# Reading a minibinder interface, one side chain at a time

A leucine on a loop of the target, a DUF4468 domain-containing protein, lies against one helix of a 90-residue minibinder. Beside that loop, the target's strands offer a mix of tyrosines, leucines and positively charged side chains. The binder meets this surface with its second and third helices.

Target sequence: MKSLFFISIILLNLYVGNVDAQTLEPYTVDQNKDSLFHKTIGYLHKNQYFIDCVDTTSGFIKAKKYVKNENLLSVILGRRTELSIIIRPVREDESSLSIRIYQTTLEKNLYYHEEGICEDNSLYQAIIRGILDTE

Starting binder: GREALIAALQANIDTAQALKRLARGHDRLQEIAAELAELSQSMKNDAENDPDVDIEKDMDIVGHVAAALASLAVKVARFKANGGKPNPDD

Predicted starting complex, target first:
């Protein structure tokens, strides 16, 4: 009986984990913290992010990007993408990169709609790849 | 053209920032004003730095933002007329 409850909890977590709204697993990078931190800042600047907060001690970066909605017939004026990034040292030349993406929609009627944590894995991978390819 | 687009974007930024100041004490109206200012700033940065910007389409979007700012101005004016207290109808 205890095994069935444990198996059910694991299966539920696996199902929820495939659509996990909290975070993707941290990505391990073969670079020291300072190098990865500078690459991340460079990526954010090149990709038109406004950097809100940088804390080098904790390895925390918060940035946001506003994108206008191209469909003139839509009620949506634009979308804000907010990144919360944590970079932690693992070893001397190895770091952990964690990213959370939050999205918000602004409508023509001044309605401001928070959509919560983004679950689009392809968007997470695109950002990680962009950071790693930045010189 | 592009200069006209950039000027219109700057006008929207200035208007949004003025409305944010006038809405002091009303967090919701200040937040909306800030969002409109930041969206307009993002569009201005694109207009200044991206040669592929569709100037005519972006002028139309500027018009939509200006209309939203006009609507916001009415709400801010109502807030000010209500002695700086939020109007329950807003």
């Amino acid at each position: 009986m205890k095994s069935l409850f444990f198996i059910s909890i694991i299966l539920l977590n696996l199902y929820v984990g495939n659509v996990d709204a909290q975070t993707l697993e941290p990505y391990t990078v073969d670079q020291n913290k300072d190098s990865l931190f500078h690459k991340t800042i460079g990526y954010l600047h090149k990709n038109q992010y406004f950097i809100d907060c940088v804390d080098t001690t904790s390895g925390f970066i918060k940035a946001k990007k506003y994108v206008k909605n191209e469909n003139l017939l839509s009620v949506i004026l634009g979308r804000r993408t907010e990144l919360s990034i944590i970079i932690r040292p693992v070893r001397e030349d190895e770091s952990s990169l964690s990213i959370r993406i939050y999205q918000t929609t602004l409508e023509k009627n001044l309605y401001y709609h928070e959509e919560g944590i983004c679950e689009d894995n392809s968007l997470y991978q695109a950002i990680i790849r962009g950071i790693l390819d930045t010189e | 053209g592009r200069e006209a687009l950039i000027a219109a974007l700057q006008a929207n930024i200035d208007t949004a920032q003025a409305l944010k100041r006038l809405a002091r004490g009303h967090d919701r109206l200040q937040e909306i004003a800030a969002e409109l200012a930041e969206l307009s700033q993002s569009m201005k940065n694109d207009a200044e730095n991206d040669p592929d910007v569709d100037i005519e389409k972006d002028m139309d979007i500027v018009g939509h933002v200006a209309a939203a700012l006009a609507s916001l101005a009415v709400k801010v004016a109502r807030f000010k007329a209500n002695g700086g207290k939020p109007n329950p109808d807003d």

Every structure here is modeled, and every verdict on binding is a computed prediction rather than a measurement. Each variant makes one change to the best design so far and is compared with it, and only improvements are carried forward.

## L72F

Both chains have an L72. The binder's sits on helix 3 and rests against target L110. What happens when it becomes phenylalanine?

Prediction: The variant is a poorer predicted binder than the starting design. It has no reliable modeled placement on the target, so its contacts are unknown. The rigid ring may fit less easily beside target L110 than leucine does.

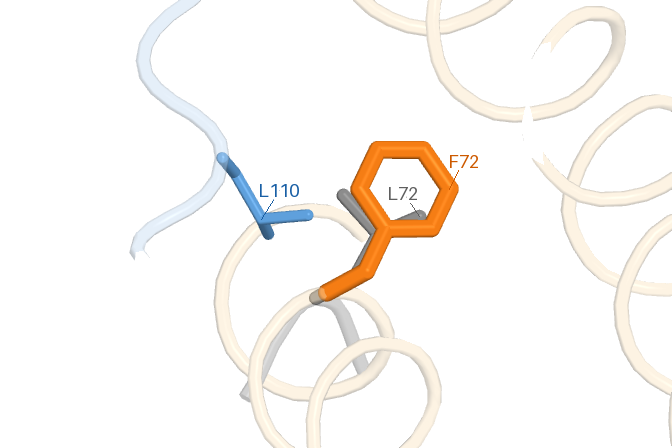
Binder change L72F beside target L110, with the old side chain in gray, the new one in orange and the target residue in blue. In every panel, a dashed line is a polar contact in that particular model; the text counts only contacts that most of the models share.

## K57E

Binder K57, on helix 3, forms a salt bridge with target E70 and leans on the loop leucine, target L72. How does a glutamate fare here?

Prediction: Predicted affinity falls sharply, and the modeled complex is uncertain. The likely cause is the charge reversal, which turns an attraction to target E70 into a repulsion.

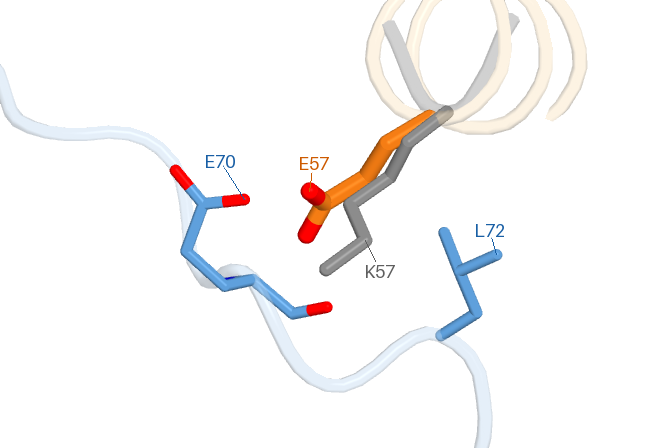
K57E near target E70 and L72, with the variant overlaid on the earlier design's pose.

## A68Q

Binder A68, on helix 3, only grazes target L77, K108 and L110. What does the longer reach of glutamine do?

Prediction: Predicted binding is reduced. No dependable arrangement of the chains emerges. Light contact need not mean spare room, and a polar amide may be hard to accommodate between the target's leucines.

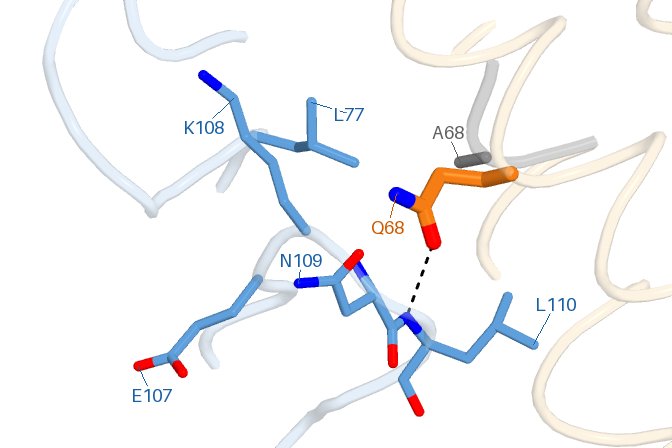
A68Q among target residues including L77, K108 and L110.

## I32F

On helix 2, binder I32 lies against target L110. Does an aromatic ring in its place make a difference?

Prediction: Predicted binding is essentially unchanged, so isoleucine stays. F32 keeps target L110 and also reaches L106 and Y111. Elsewhere, binder E35 and S71 gain contacts, but binder E38 loses its hydrogen bond to target Y66. The gains and the loss may cancel.

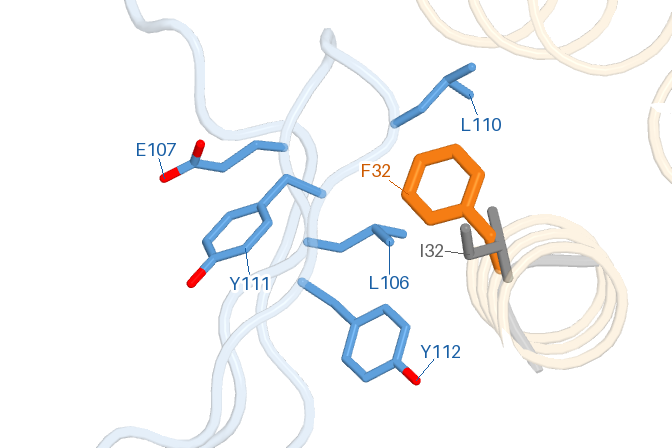
I32F with target L106, L110, Y111 and Y112.

## Q41F

Binder Q41, on helix 2, has no consistent partner on the target in the starting design. What comes of putting phenylalanine there?

Prediction: The variant scores far below the starting design and cannot be placed on the target with confidence. The old residue's contacts do not explain so large a drop.

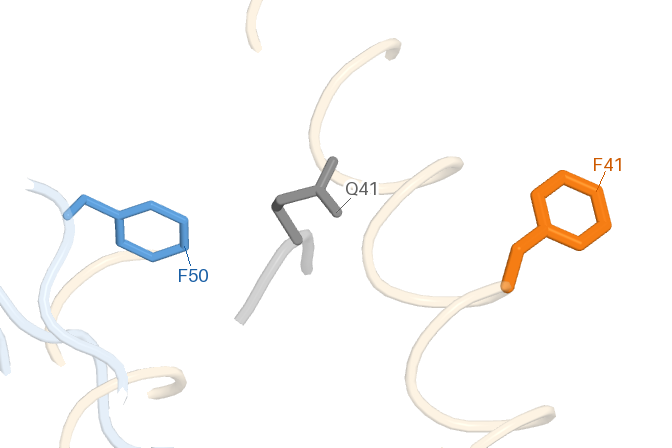
Q41F near target F50, with the variant superimposed on the earlier design's pose.

## E38G

Binder E38, on helix 2, makes a salt bridge with target K64 and both hydrogen-bonds to and rests on target Y66. What if glycine removes the side chain altogether?

Prediction: Predicted binding is improved, and E38G is carried forward. G38 only brushes target F50 and Y66, while binder E35 now packs against target R80. Perhaps the glutamate costs more in lost water contacts and mobility than its bonds repay, or its removal lets the helix settle more comfortably.

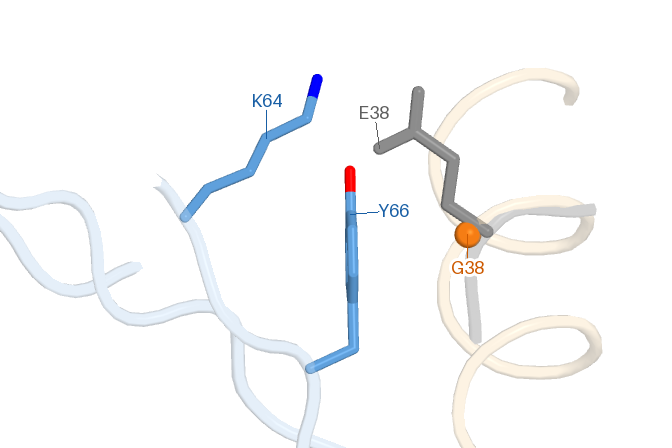
E38G with target K64 and Y66.

## A68N

With E38G in place, binder A68 still makes only glancing contact with target L77, K108 and L110. How does asparagine, a shorter amide than glutamine, do?

Prediction: This is a much poorer predicted binder than the best design so far, with no trustworthy bound structure. Both amides lose to alanine, which suggests that this spot on helix 3 suits a small, nonpolar side chain.

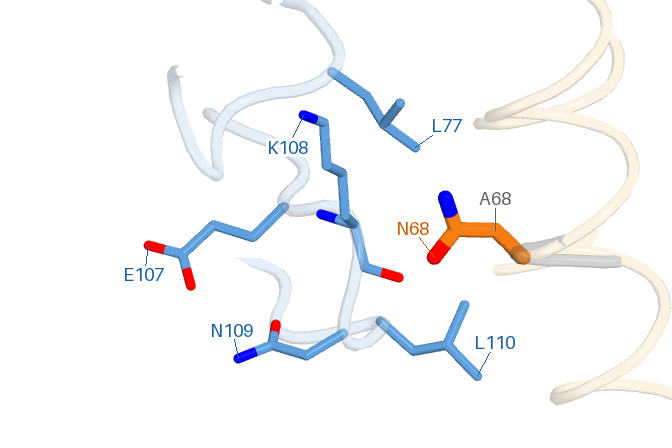
A68N laid onto the earlier design's pose, near target L77, K108 and L110.

## L39V

Binder L39, on helix 2, nestles against target K68 and L77. What is the effect of a smaller hydrophobic residue, valine?

Prediction: Predicted affinity falls steeply, and the binder's position becomes uncertain. Valine probably cannot span the distance that leucine covers, and its branching next to the backbone is less favorable in a helix.

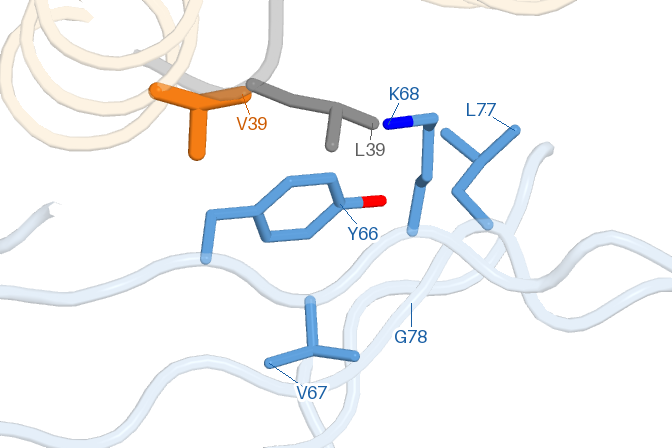
L39V facing target Y66, K68 and L77.

## L36V

About a turn away on helix 2, binder L36 touches target L106. How does the same swap to valine play out here?

Prediction: The variant scores below the best design so far. V36 hardly reaches target L106, and on the other helix binder K57 and H64 lose their packing against target L72. The shorter side chain may alter how the pair of helices sits on the target.

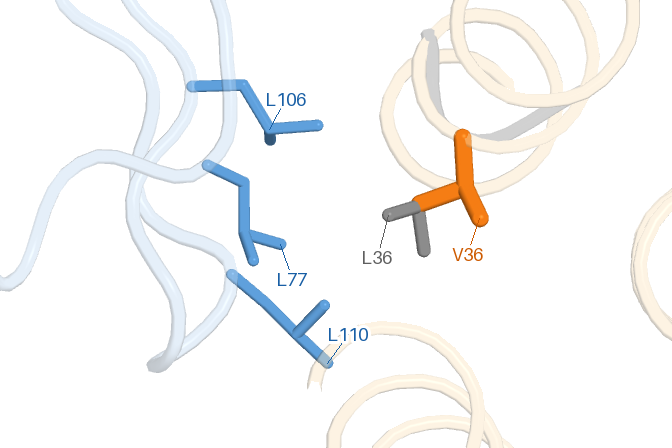
L36V with target L77, L106 and L110.

## I32G

Binder I32 gives helix 2 a hydrophobic contact with target L110. What happens with glycine instead?

Prediction: Predicted binding is reduced. G32 makes no lasting contact. Binder E35 and L36 pick up target L106 and L110 respectively, but binder H64 lets go of target L72, and binder K75 of target L110. Since phenylalanine is tolerated here, the position seems to need hydrophobic bulk more than an exact shape. Glycine may also loosen the helix.

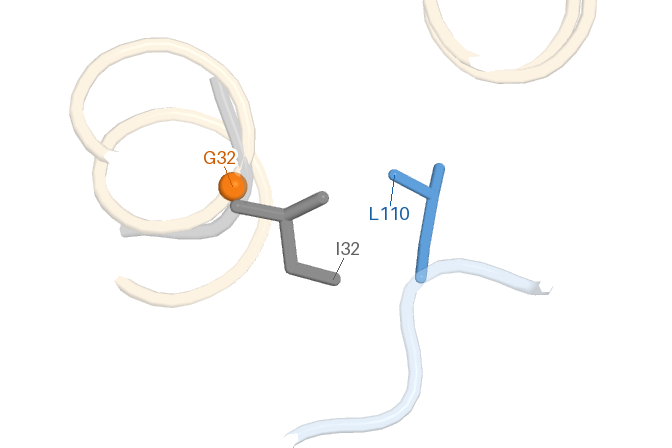
I32G beside target L110.

## V65K

Binder V65, on helix 3, sits just within reach of target L77. How does a long, positively charged lysine fare?

Prediction: The variant scores far below the best design so far, and the model finds no convincing fit. Lysine would plausibly push a charge into a hydrophobic part of the interface, on a target surface already rich in positive residues.

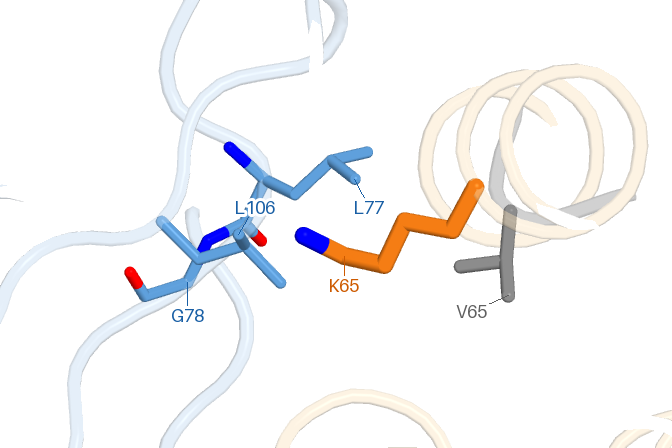
V65K near target L77, G78 and L106, overlaid on the earlier design's pose.

## L39F

Back on helix 2, binder L39 contacts target K68 and L77. What does the larger phenylalanine do?

Prediction: Predicted affinity falls. F39 keeps both partners and adds target Y66 and L106, but binder R28, L36 and H64 lose their contacts with target Y112, L106 and L72 respectively. The ring appears to gain its packing at the expense of other residues. Taken with the valine result, this points to leucine as a close match for the space.

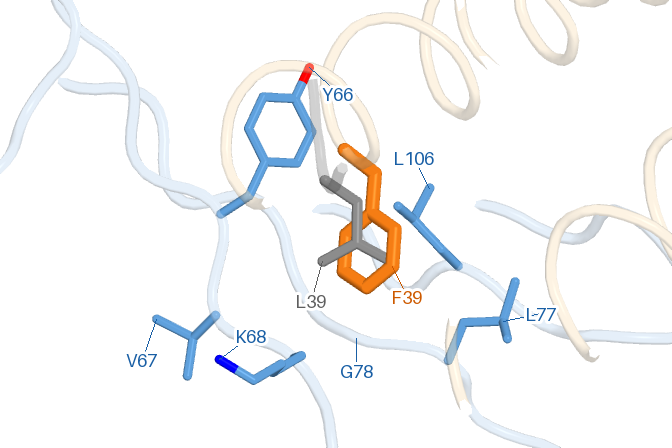
L39F among target Y66, K68, L77 and L106.

## S42I

Binder S42, on helix 2, touches target Y66 and hydrogen-bonds to its backbone. What follows when isoleucine replaces it?

Prediction: The variant scores about level with the best design so far, and serine stays. I42 gives up target Y66 for Q48 and F50. Binder I32 and E35 gain contact with target L106, while binder E31 comes near the like-charged target E114. The added packing may roughly offset the lost bond and that repulsion.

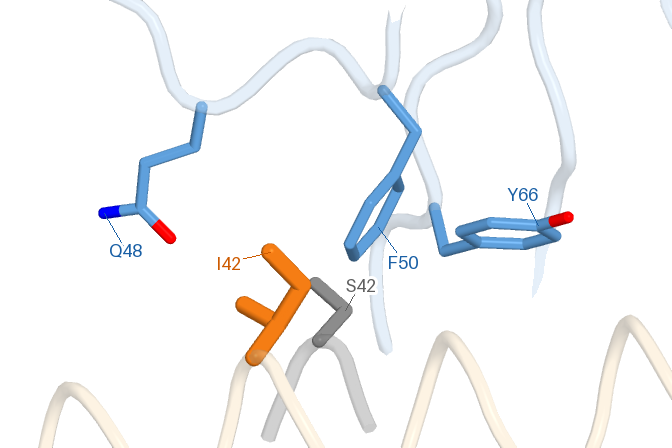
S42I with target Q48, F50 and Y66.

## E35D

Binder E35, on helix 2, lies against target Y66, R80 and Y112 and forms a salt bridge with the arginine. What changes with aspartate, which has the same charge but is one carbon shorter?

Prediction: Predicted affinity rises sharply, and E35D joins E38G in the best design so far. D35 keeps the salt bridge and adds hydrogen bonds to target Y66 and Y112. Binder L39 gains contact with target Y66, though binder R28 leaves target Y112. The shorter side chain seems to hold its carboxylate where the arginine and both tyrosines can engage it together.

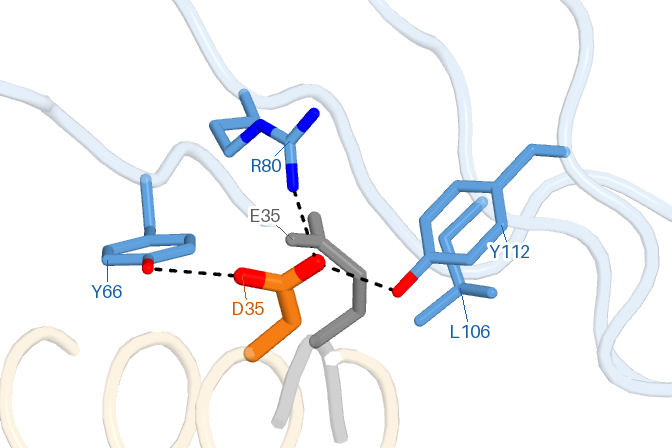
E35D with target Y66, R80 and Y112.

## I32F alongside D35

Binder I32 now touches target Y112 as well as L110. How does phenylalanine behave in this setting?

Prediction: Predicted affinity holds about steady, and the change is not kept. F32 retains both partners, adds target Y111 and makes a backbone hydrogen bond with target Y112. Binder D35 and L72 gain contacts, while binder L36 loses target L106 and binder V65 loses target L77. Again the ring seems to redistribute contacts without a net benefit.

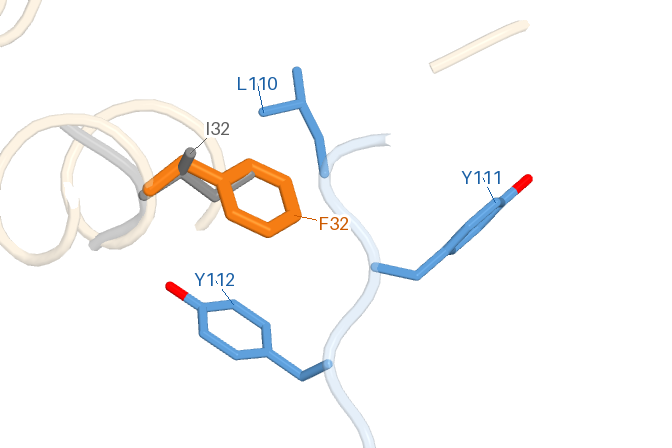
I32F with target L110, Y111 and Y112.

## D60I

Binder D60, on helix 3, rests against target L72. What is the result of exchanging it for isoleucine?

Prediction: The variant is a better predicted binder, so D60I is kept along with E35D and E38G. I60 touches the same leucine, and binder K57 now also packs against target E70 and hydrogen-bonds to its backbone. A hydrocarbon side chain probably suits the leucine better than a carboxylate does, and removing a negative charge near target E70 may help too.

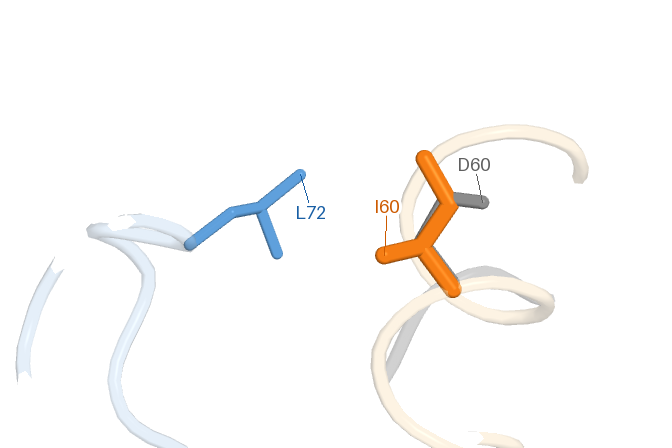
D60I beside target L72.

## K57E alongside I60

Binder K57 now holds target E70 through a salt bridge, a backbone hydrogen bond and packing, and it also touches target L72. What does glutamate do in these surroundings?

Prediction: Predicted binding is greatly reduced, and once more there is no reliable model of the complex. Glutamate can neither pair with target E70 nor donate a side-chain hydrogen bond to its backbone, which likely accounts for the loss.

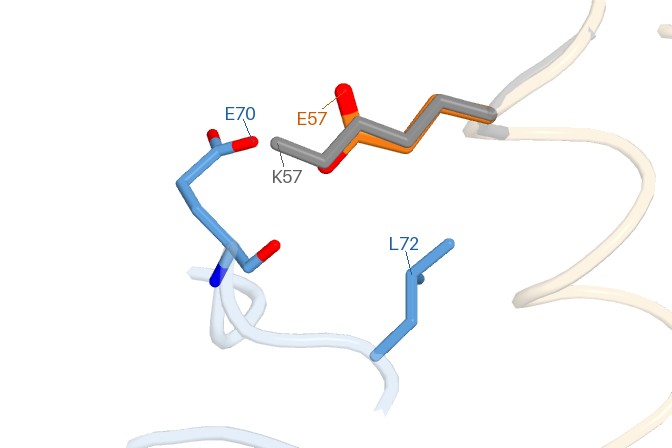
K57E superimposed on the earlier design's pose, with target E70 and L72.

## A34L

Binder A34, on helix 2, makes only faint contact with target Y66. Does the extra bulk of leucine matter?

Prediction: Predicted binding is effectively unchanged, and alanine stays. L34 merely skims target K64 and Y66, and binder D46 loses a hydrogen bond to target Q48. The position probably lies too near the edge of the interface to bury a larger side chain.

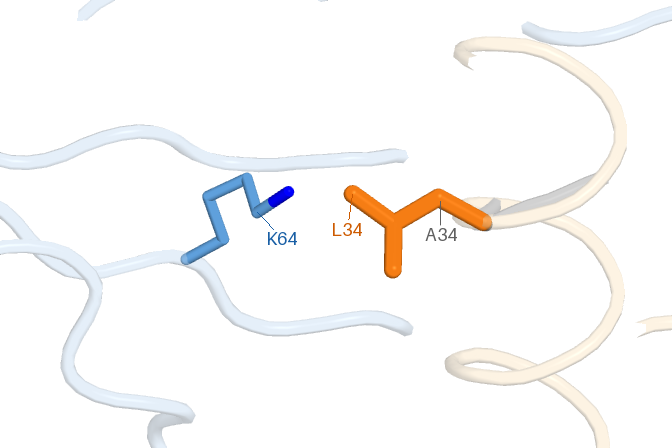
A34L near target K64.

## K57W

Binder K57 uses its charged tip to bond with target E70 while also lying against target L72. How does a large, uncharged tryptophan compare?

Prediction: The variant scores far below the best design so far. W57 still touches target L72, but every interaction with target E70 disappears, and binder H64 loses its contact with the leucine. Together with the glutamate variants, this suggests that packing alone cannot replace the positive charge.

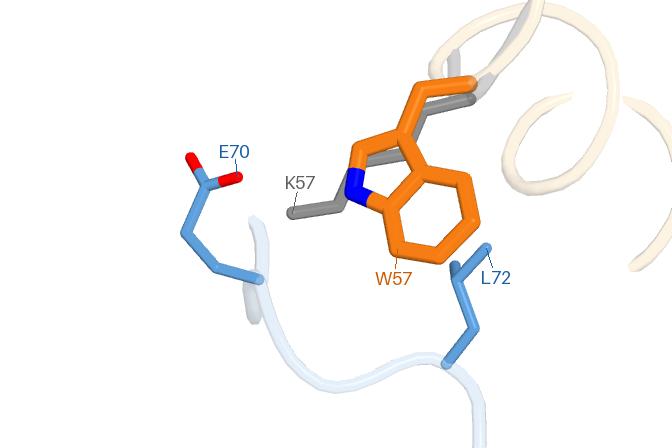
K57W with target E70 and L72.

## The final design: E35D, E38G and D60I

The best design overall carries these three changes and is a far better predicted binder than the start, with a confidently modeled interface.

Final binder: GREALIAALQANIDTAQALKRLARGHDRLQEIAADLAGLSQSMKNDAENDPDVDIEKDMIIVGHVAAALASLAVKVARFKANGGKPNPDD

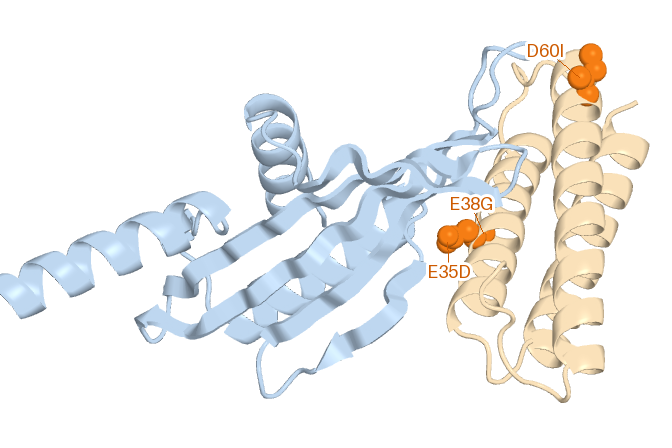
The whole final complex, with the target in pale blue, the binder in pale orange and the changes E35D, E38G and D60I as orange spheres.

## What this target wants from a binder

On helix 2, the predictions favor a short acidic side chain at binder position 35, where aspartate links target R80, Y66 and Y112. They favor leucine at binder position 39, against target Y66, K68 and L77, and leucine over valine at position 36. Binder position 32 accepts either isoleucine or phenylalanine against target L110, while position 38 does better with glycine than with glutamate, despite the bonds glutamate makes.

On helix 3, they favor lysine at binder position 57 to pair with target E70, and a hydrophobic residue at position 60 that joins binder I61 and H64 around target L72. Binder D58 also forms a salt bridge with target K68, though no variant tests it.

The changes to avoid in the binder, going by these predictions, are removing the positive charge at 57, resizing the leucine at 39, stripping the side chain from 32, and placing lysine at 65, an amide at 68, or phenylalanine at 41 or 72. Extra bulk by itself brings no predicted gain in these variants. The models favor side chains whose length and chemistry match the target residues they face.